Designing a minibinder for a sugar isomerase domain

The target is the SIS domain of glutamine--fructose-6-phosphate aminotransferase from Symbiobacterium thermophilum. The site is a largely hydrophobic helical surface with a neighboring strand and loops, edged by charged residues.

Target sequence: AAEALAGHDDVFFIGRNLDYAVALEAQLKLKEISYIHAEAYAAGELKHGPLALITDGVPVVALNTQPDLAEKTISNIQETRARGAFVLGLAQEGDEETARHCDRIFYLPRTHRLLTPALAVIPMQLLAYYAATARGTDVDKP

Starting 65-residue binder: DPYSDEDKRIVDQVIKNLTELANLIGGKKAKEYIKRAYRIAKEAKNLEDFLIKMEEATTEYLKSQ

Predicted complex (target, then binder):
């Protein structure tokens, strides 16, 4: 996993609806406390430009916690992987289908919808830091 | 144990995920972060307190890098 992430400047977060809002929060927190270059995109916006930035080995953190949107987000995961992205998934416990499409999976406990953002934002920051560190970038440098 | 069974399940899963991620990052500070995470899980008053303290610990850890 570390070797697959090496040599990339950007970490992308993707998610839909509430998951996108969590991705934006993670991006904002990282900007305030570090110089990790993480960019959050609504998963449905990938075709409007961000897919051109996805090349072989680029790390993508995909948050998929909304059951009614899960298939659409999986489709977006598949699009990024087709372009060579290394996908780190963050999904609900029992979501084996999302796991099948990610290079690595981490599971959030199922809980009340209002708590999921607080649970997700913490590991998303560590995932981004891991991806940046694997690329050898100085996460404290502008 | 100050947690309900449901909250304990959530805390345990969060600790498992954070431990796995910190181990992937590696290093002495990652090991200290993991130890702090377990201490927070043991000492927190409830799930909300756990999450607040974990967010603070994570912020401090990332700043220290």
């Amino acid at each position: 996993a570390a070797e697959a992430l090496a040599g990339h400047d950007d970490v992308f977060f993707i998610g839909r609806n509430l998951d996108y809002a969590v991705a934006l929060e993670a991006q904002l927190k990282l900007k305030e406390i570090s110089y990790i270059h993480a960019e959050a995109y609504a998963a449905g916006e990938l075709k409007h430009g961000p897919l051109a930035l996805i090349t072989d080995g680029v790390p993508v953190v995909a948050l998929n916690t909304q059951p009614d949107l899960a298939e659409k987000t999986i489709s977006n995961i598949q699009e990024t992987r087709a372009r060579g992205a290394f996908v780190l998934g963050l999904a609900q416990e029992g979501d084996e289908e999302t796991a099948r499409h990610c290079d690595r999976i981490f599971y959030l406990p199922r809980t009340h919808r209002l708590l999921t953002p607080a649970l997700a934002v913490i590991p998303m920051q560590l995932l981004a830091y891991y991806a940046a560190t694997a690329r050898g970038t100085d996460v404290d440098k502008p | 144990d100050p947690y309900s069974d449901e909250d304990k399940r959530i805390v345990d899963q969060v600790i498992k995920n954070l431990t796995e991620l910190a181990n992937l990052i590696g290093g002495k500070k990652a090991k200290e972060y993991i130890k702090r995470a377990y201490r927070i899980a043991k000492e927190a008053k409830n799930l909300e307190d756990f999450l607040i303290k974990m967010e603070e610990a994570t912020t401090e850890y990332l700043k220290s890098q």

All structures and binding effects here are computed, not measured. The binder has three helices, with the first and third supplying most of the interface. Each mutant is built on and compared with the reference, meaning the best design so far.

For the E55W mutant, predicted binding deteriorates sharply. Binder Glu55, on helix 3, forms a salt bridge with target Lys29 and rests against target Ile122. Tryptophan removes the charge and adds bulk, either of which could explain why no reliable binding arrangement emerges.

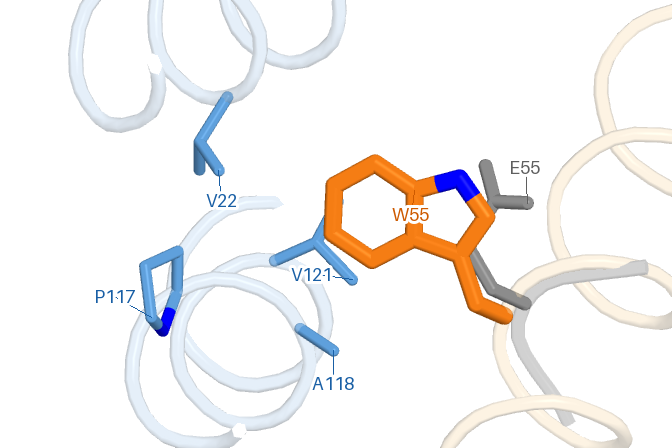
E55W, with the old binder laid onto the new pose, showing the old side chain in gray, the new in orange and target Val22, Pro117, Ala118 and Val121 in blue. Each close-up shows one of several predicted models, with close polar atoms joined by dashes; the text follows the consensus of the predictions, so the two can differ.

After R9E+L47M+L62M, the binder is expected to lose much of its affinity. In the reference, Arg9 pairs with target Glu93, Leu47 grazes target Leu115, and Leu62 meets target Ile33, Gln125 and Tyr129. Charge reversal could repel Glu93, but the mutant's placement is uncertain and the substitutions cannot be separated.

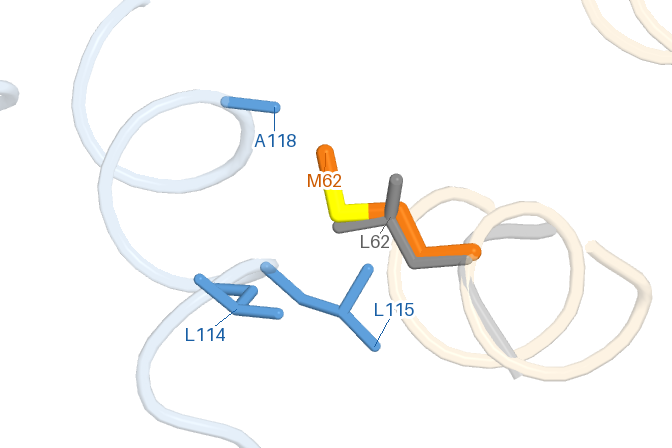
L62M near target Leu114, Leu115 and Ala118, with the old binder overlaid on the new pose.

The L24I mutant's modelled grip is far looser. Leu24, on binder helix 1, reaches target Arg104, Phe106 and Tyr130, while isoleucine keeps only Tyr130. Branching nearer the backbone seems to suit this patch poorly.

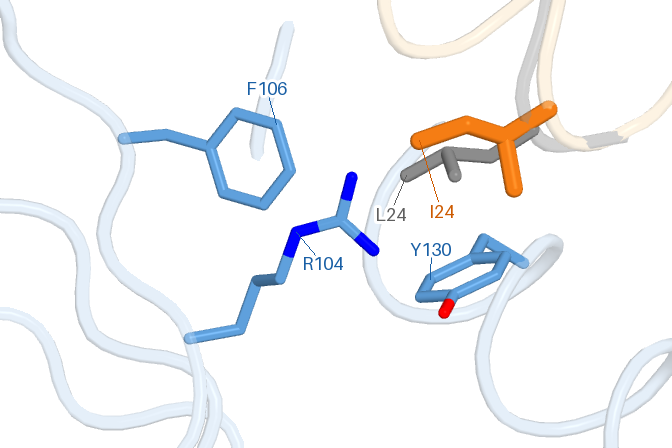
L24I with target Arg104, Phe106 and Tyr130.

For D7E, predicted binding is essentially unchanged. Neither acid at this helix 1 position holds a lasting contact with the target, so the starting design remains the reference.

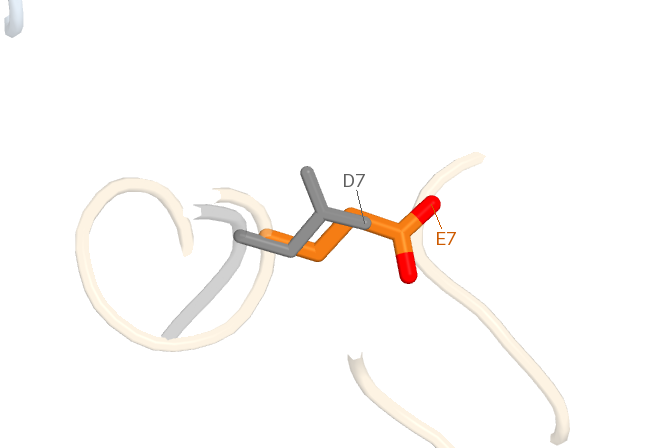
D7E, with no target residue close enough to draw.

After P2K, computed affinity falls. This binder loop position stays off the target with either residue. Binder Arg9 loses its hydrogen bond to the backbone of target Arg110, but nothing at position 2 itself explains the result.

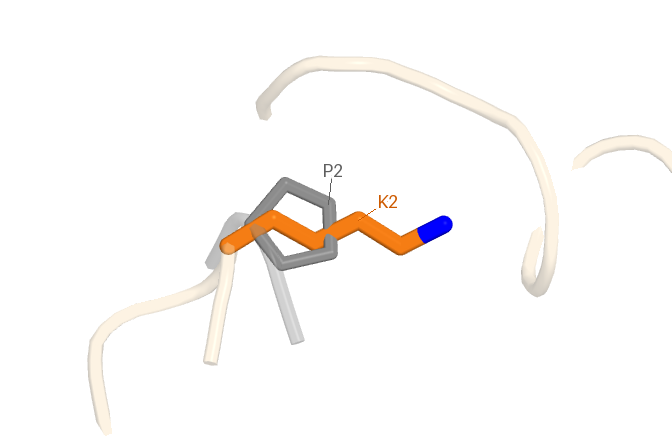
P2K, with no target residue nearby.

The Q13I mutant's predicted grip is tighter, and it becomes the reference. Both side chains lie against target Pro109 from helix 1. Isoleucine plausibly matches the nonpolar proline ring better, without the cost of pulling an amide away from water.

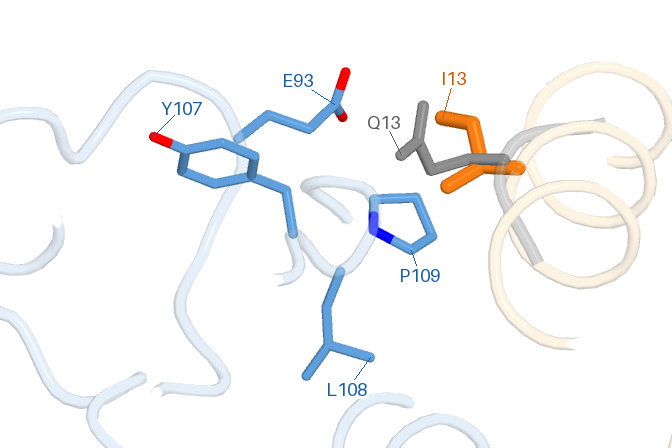
Q13I with target Glu93, Tyr107, Leu108 and Pro109.

For L18Y, modelled binding deteriorates. Leu18, on binder helix 1, nestles among target Ile122, Pro123 and Leu126, whereas tyrosine retains only Ile122. Binder Tyr33 also loses target Leu126, suggesting that the larger ring disturbs a close fit.

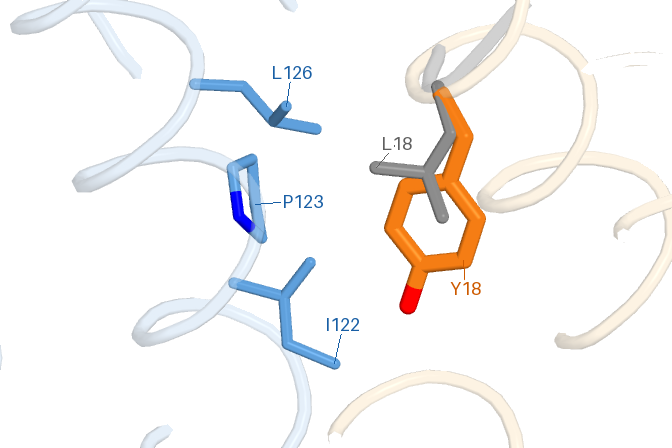
L18Y with target Ile122, Pro123 and Leu126.

After K63W, the binder shows a predicted gain in affinity. Lys63, on binder helix 3, touches target Ile33, and tryptophan extends that contact to target Glu32, perhaps covering more of the site's edge. The reference is now Q13I+K63W.

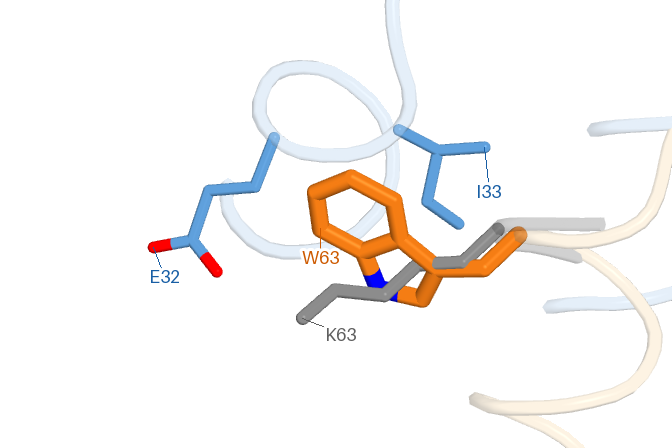
K63W with target Glu32 and Ile33.

The R9I+L24Y+M54Y mutant's computed grip is far looser, with no dependable docking geometry. Isoleucine cannot keep binder Arg9's salt bridge, and tyrosines add bulk at binder Leu24 and at Met54, which only brushes target Ile122. Crowding is possible, but no single substitution can be blamed.

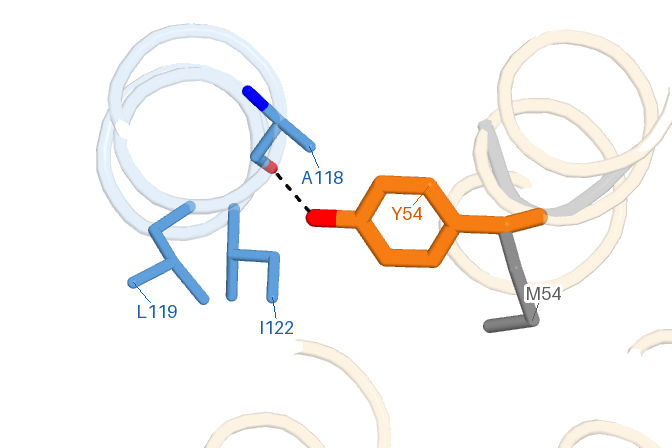
M54Y near target Ala118, Leu119 and Ile122, with the old binder overlaid on the new pose.

For K35R, expected binding stays about the same, and the substitution is not kept. This helix 2 position remains positively charged, and neither side chain steadily engages the target.

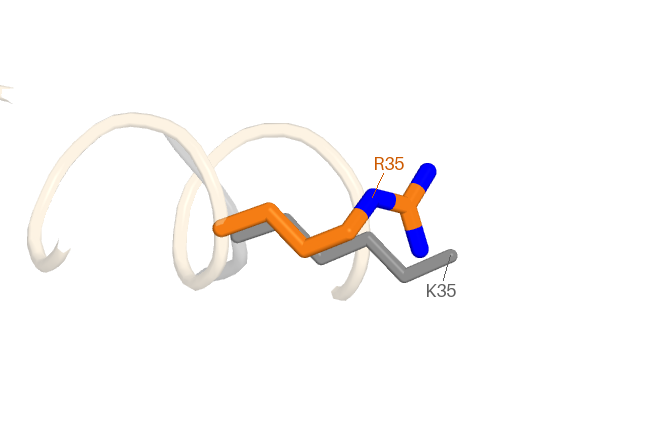
K35R, with no target residue in drawing range.

After E55Q, predicted affinity probably drops. Glutamine preserves the hydrogen bond to target Gln125 and touches target Lys29 and Ile122, but a neutral amide cannot form the salt bridge to Lys29. That may outweigh the contacts gained at the binder's C-terminal end.

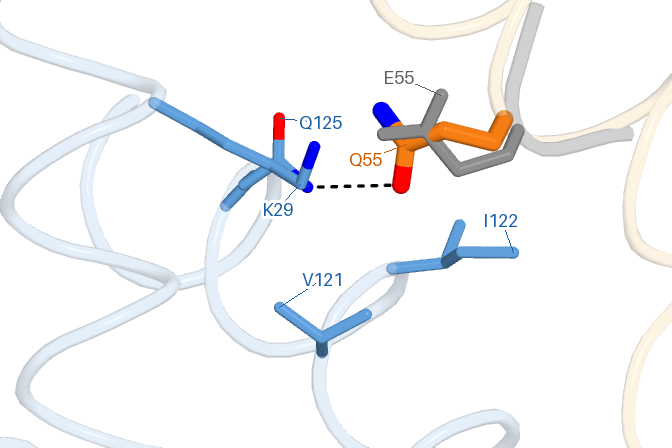
E55Q with target Lys29, Val121, Ile122 and Gln125.

The N17M+E20R+Y61I mutant's modelled grip is much looser. Binder position 17 trades a hydrogen bond to the backbone of target Tyr107 for contact with target Pro123. Binder Arg20 still meets target Phe106 but forfeits the salt bridge to target Arg104, and isoleucine at 61 loses the tyrosine's contact with target Leu126. Any of these could contribute.

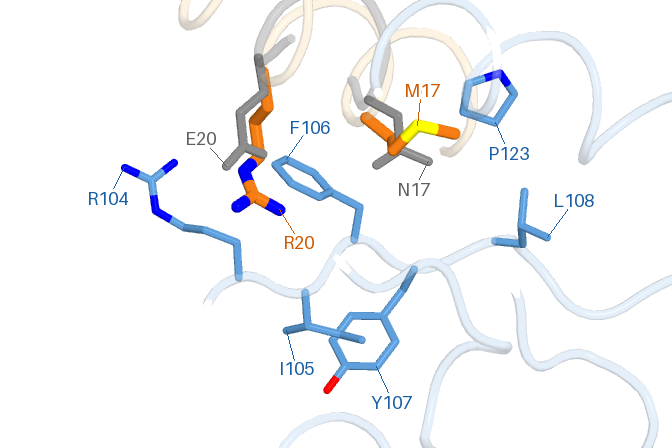
N17M+E20R with target Arg104, Phe106, Tyr107 and Pro123.

For I10V+I25V+E56K, predicted binding deteriorates greatly, and the binder cannot be placed reliably. The valines shorten side chains that cover target Pro109 and Leu119 (position 10) and Leu126, Tyr129 and Tyr130 (position 25). That could leave gaps, though the charge reversal may also matter even though binder Glu56 has no regular target partner.

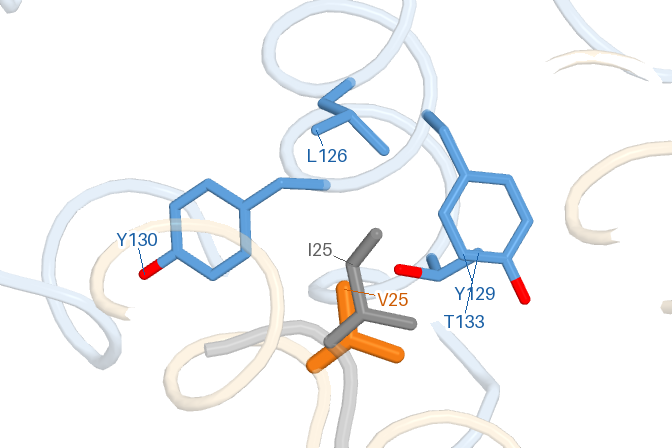
I25V with target Leu126, Tyr129, Tyr130 and Thr133.

After R9H+L24Q+M54F, computed affinity falls steeply. Histidine lacks arginine's reach toward target Glu93, glutamine makes the position facing target Tyr130 polar, and phenylalanine puts a rigid ring where methionine skims target Ile122. The resulting complex is too uncertain to show which matters.

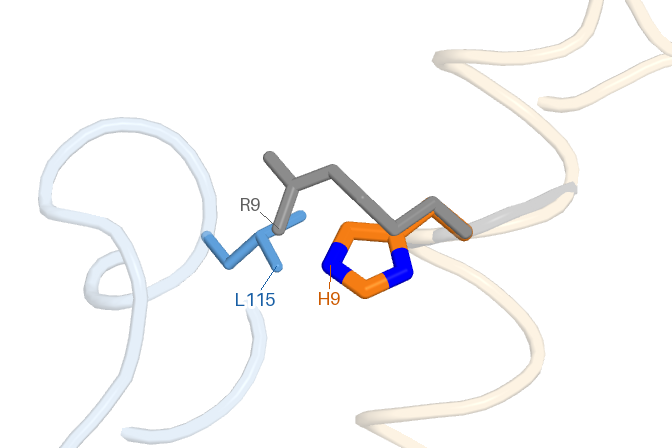
R9H near target Leu115, with the old binder overlaid on the new pose.

The E55N mutant's predicted grip is looser. Asparagine hydrogen-bonds to target Gln125 and touches target Ile122, but the salt bridge to target Lys29 is gone. Tryptophan, glutamine and asparagine all remove the negative charge, which points to that charge as the useful feature.

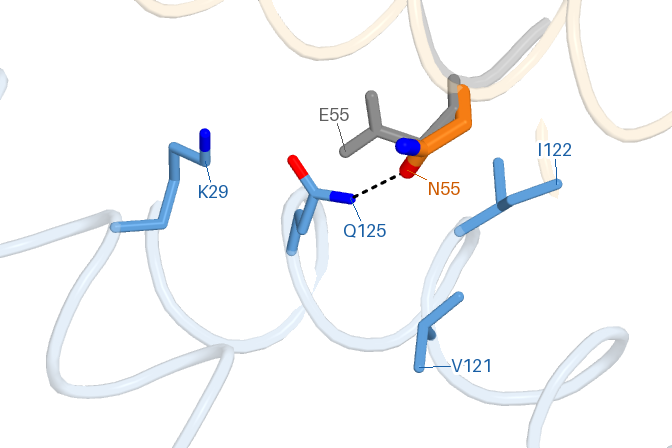
E55N with target Lys29, Val121, Ile122 and Gln125.

For D1G+N17L+W63K, modelled binding improves slightly. Binder Leu17 gives up asparagine's hydrogen bond to the backbone of target Tyr107 and settles against target Phe106, Leu108 and Pro123, a nonpolar cluster suited to leucine. Position 1 stays off the target, and restoring binder Lys63 keeps target Ile33 but drops Glu32. Undoing the earlier tryptophan may mask a larger gain. All three substitutions enter the reference.

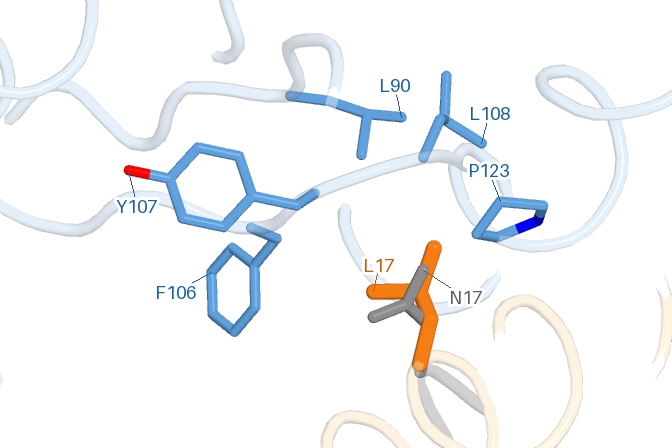
N17L with target Leu90, Phe106, Tyr107, Leu108 and Pro123.

After R9K, expected affinity is about level with the reference, which keeps arginine. Lysine loses both the salt bridge to target Glu93 and the hydrogen bond to the backbone of target Arg110. These links may be worth little in water, or a new contact between binder Ile13 and target Glu93 may compensate.

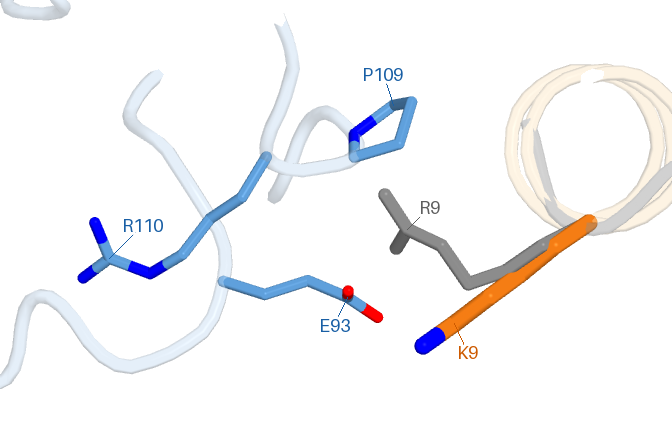
R9K with target Glu93, Pro109 and Arg110.

The L17N mutant's predicted grip is far looser. Asparagine recovers the bond to the backbone of target Tyr107 but abandons target Phe106, Leu108 and Pro123. This reversal isolates position 17 and suggests that covering the nonpolar cluster is worth much more than the hydrogen bond.

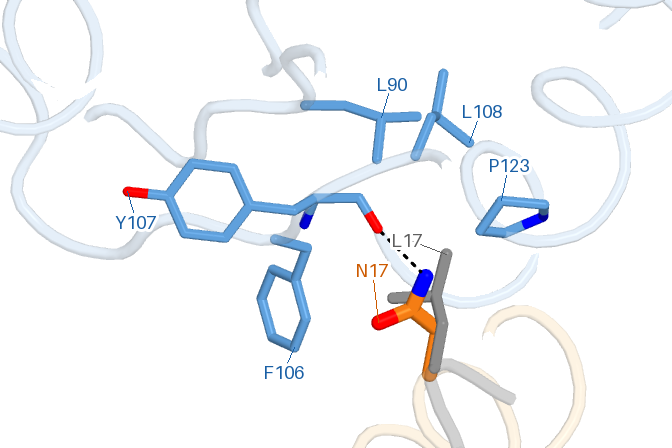
L17N with target Leu90, Phe106, Tyr107, Leu108 and Pro123.

The best design overall is D1G+Q13I+N17L, which has a confidently modelled interface and is predicted to bind far better than the start.

Final sequence: GPYSDEDKRIVDIVIKLLTELANLIGGKKAKEYIKRAYRIAKEAKNLEDFLIKMEEATTEYLKSQ

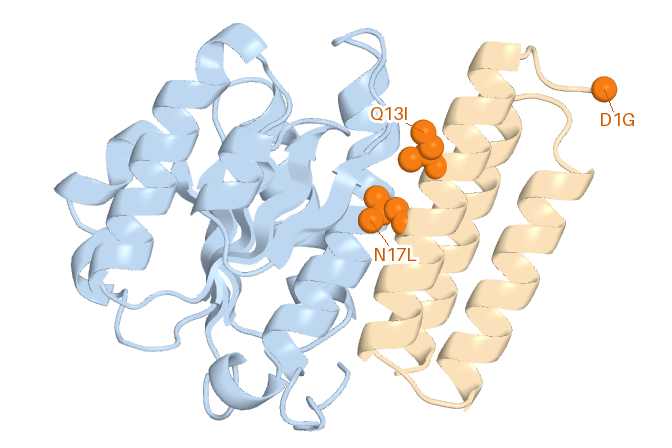
The final complex, with the target pale blue, the binder pale orange and side chains differing from the start as orange spheres.

The predictions favor an aliphatic face on binder helix 1: Ile13 against target Pro109, Leu17 against target Phe106, Leu108 and Pro123, Leu18 against target Ile122, Pro123 and Leu126, and Leu24 against target Arg104, Phe106 and Tyr130. Binder Ile10, Leu21, Ile25, Tyr61 and Leu62 extend the hydrophobic interface, though none is tested alone.

Among polar contacts, they most clearly favor binder Glu55 opposite target Lys29. Binder Glu20 pairs with target Arg104 but is never changed in isolation, while position 9 tolerates lysine. Tryptophan at 63 helps in the one background where it is tested alone. The predictions argue against asparagine at 17, tyrosine at 18, isoleucine at 24 and removing the charge at 55.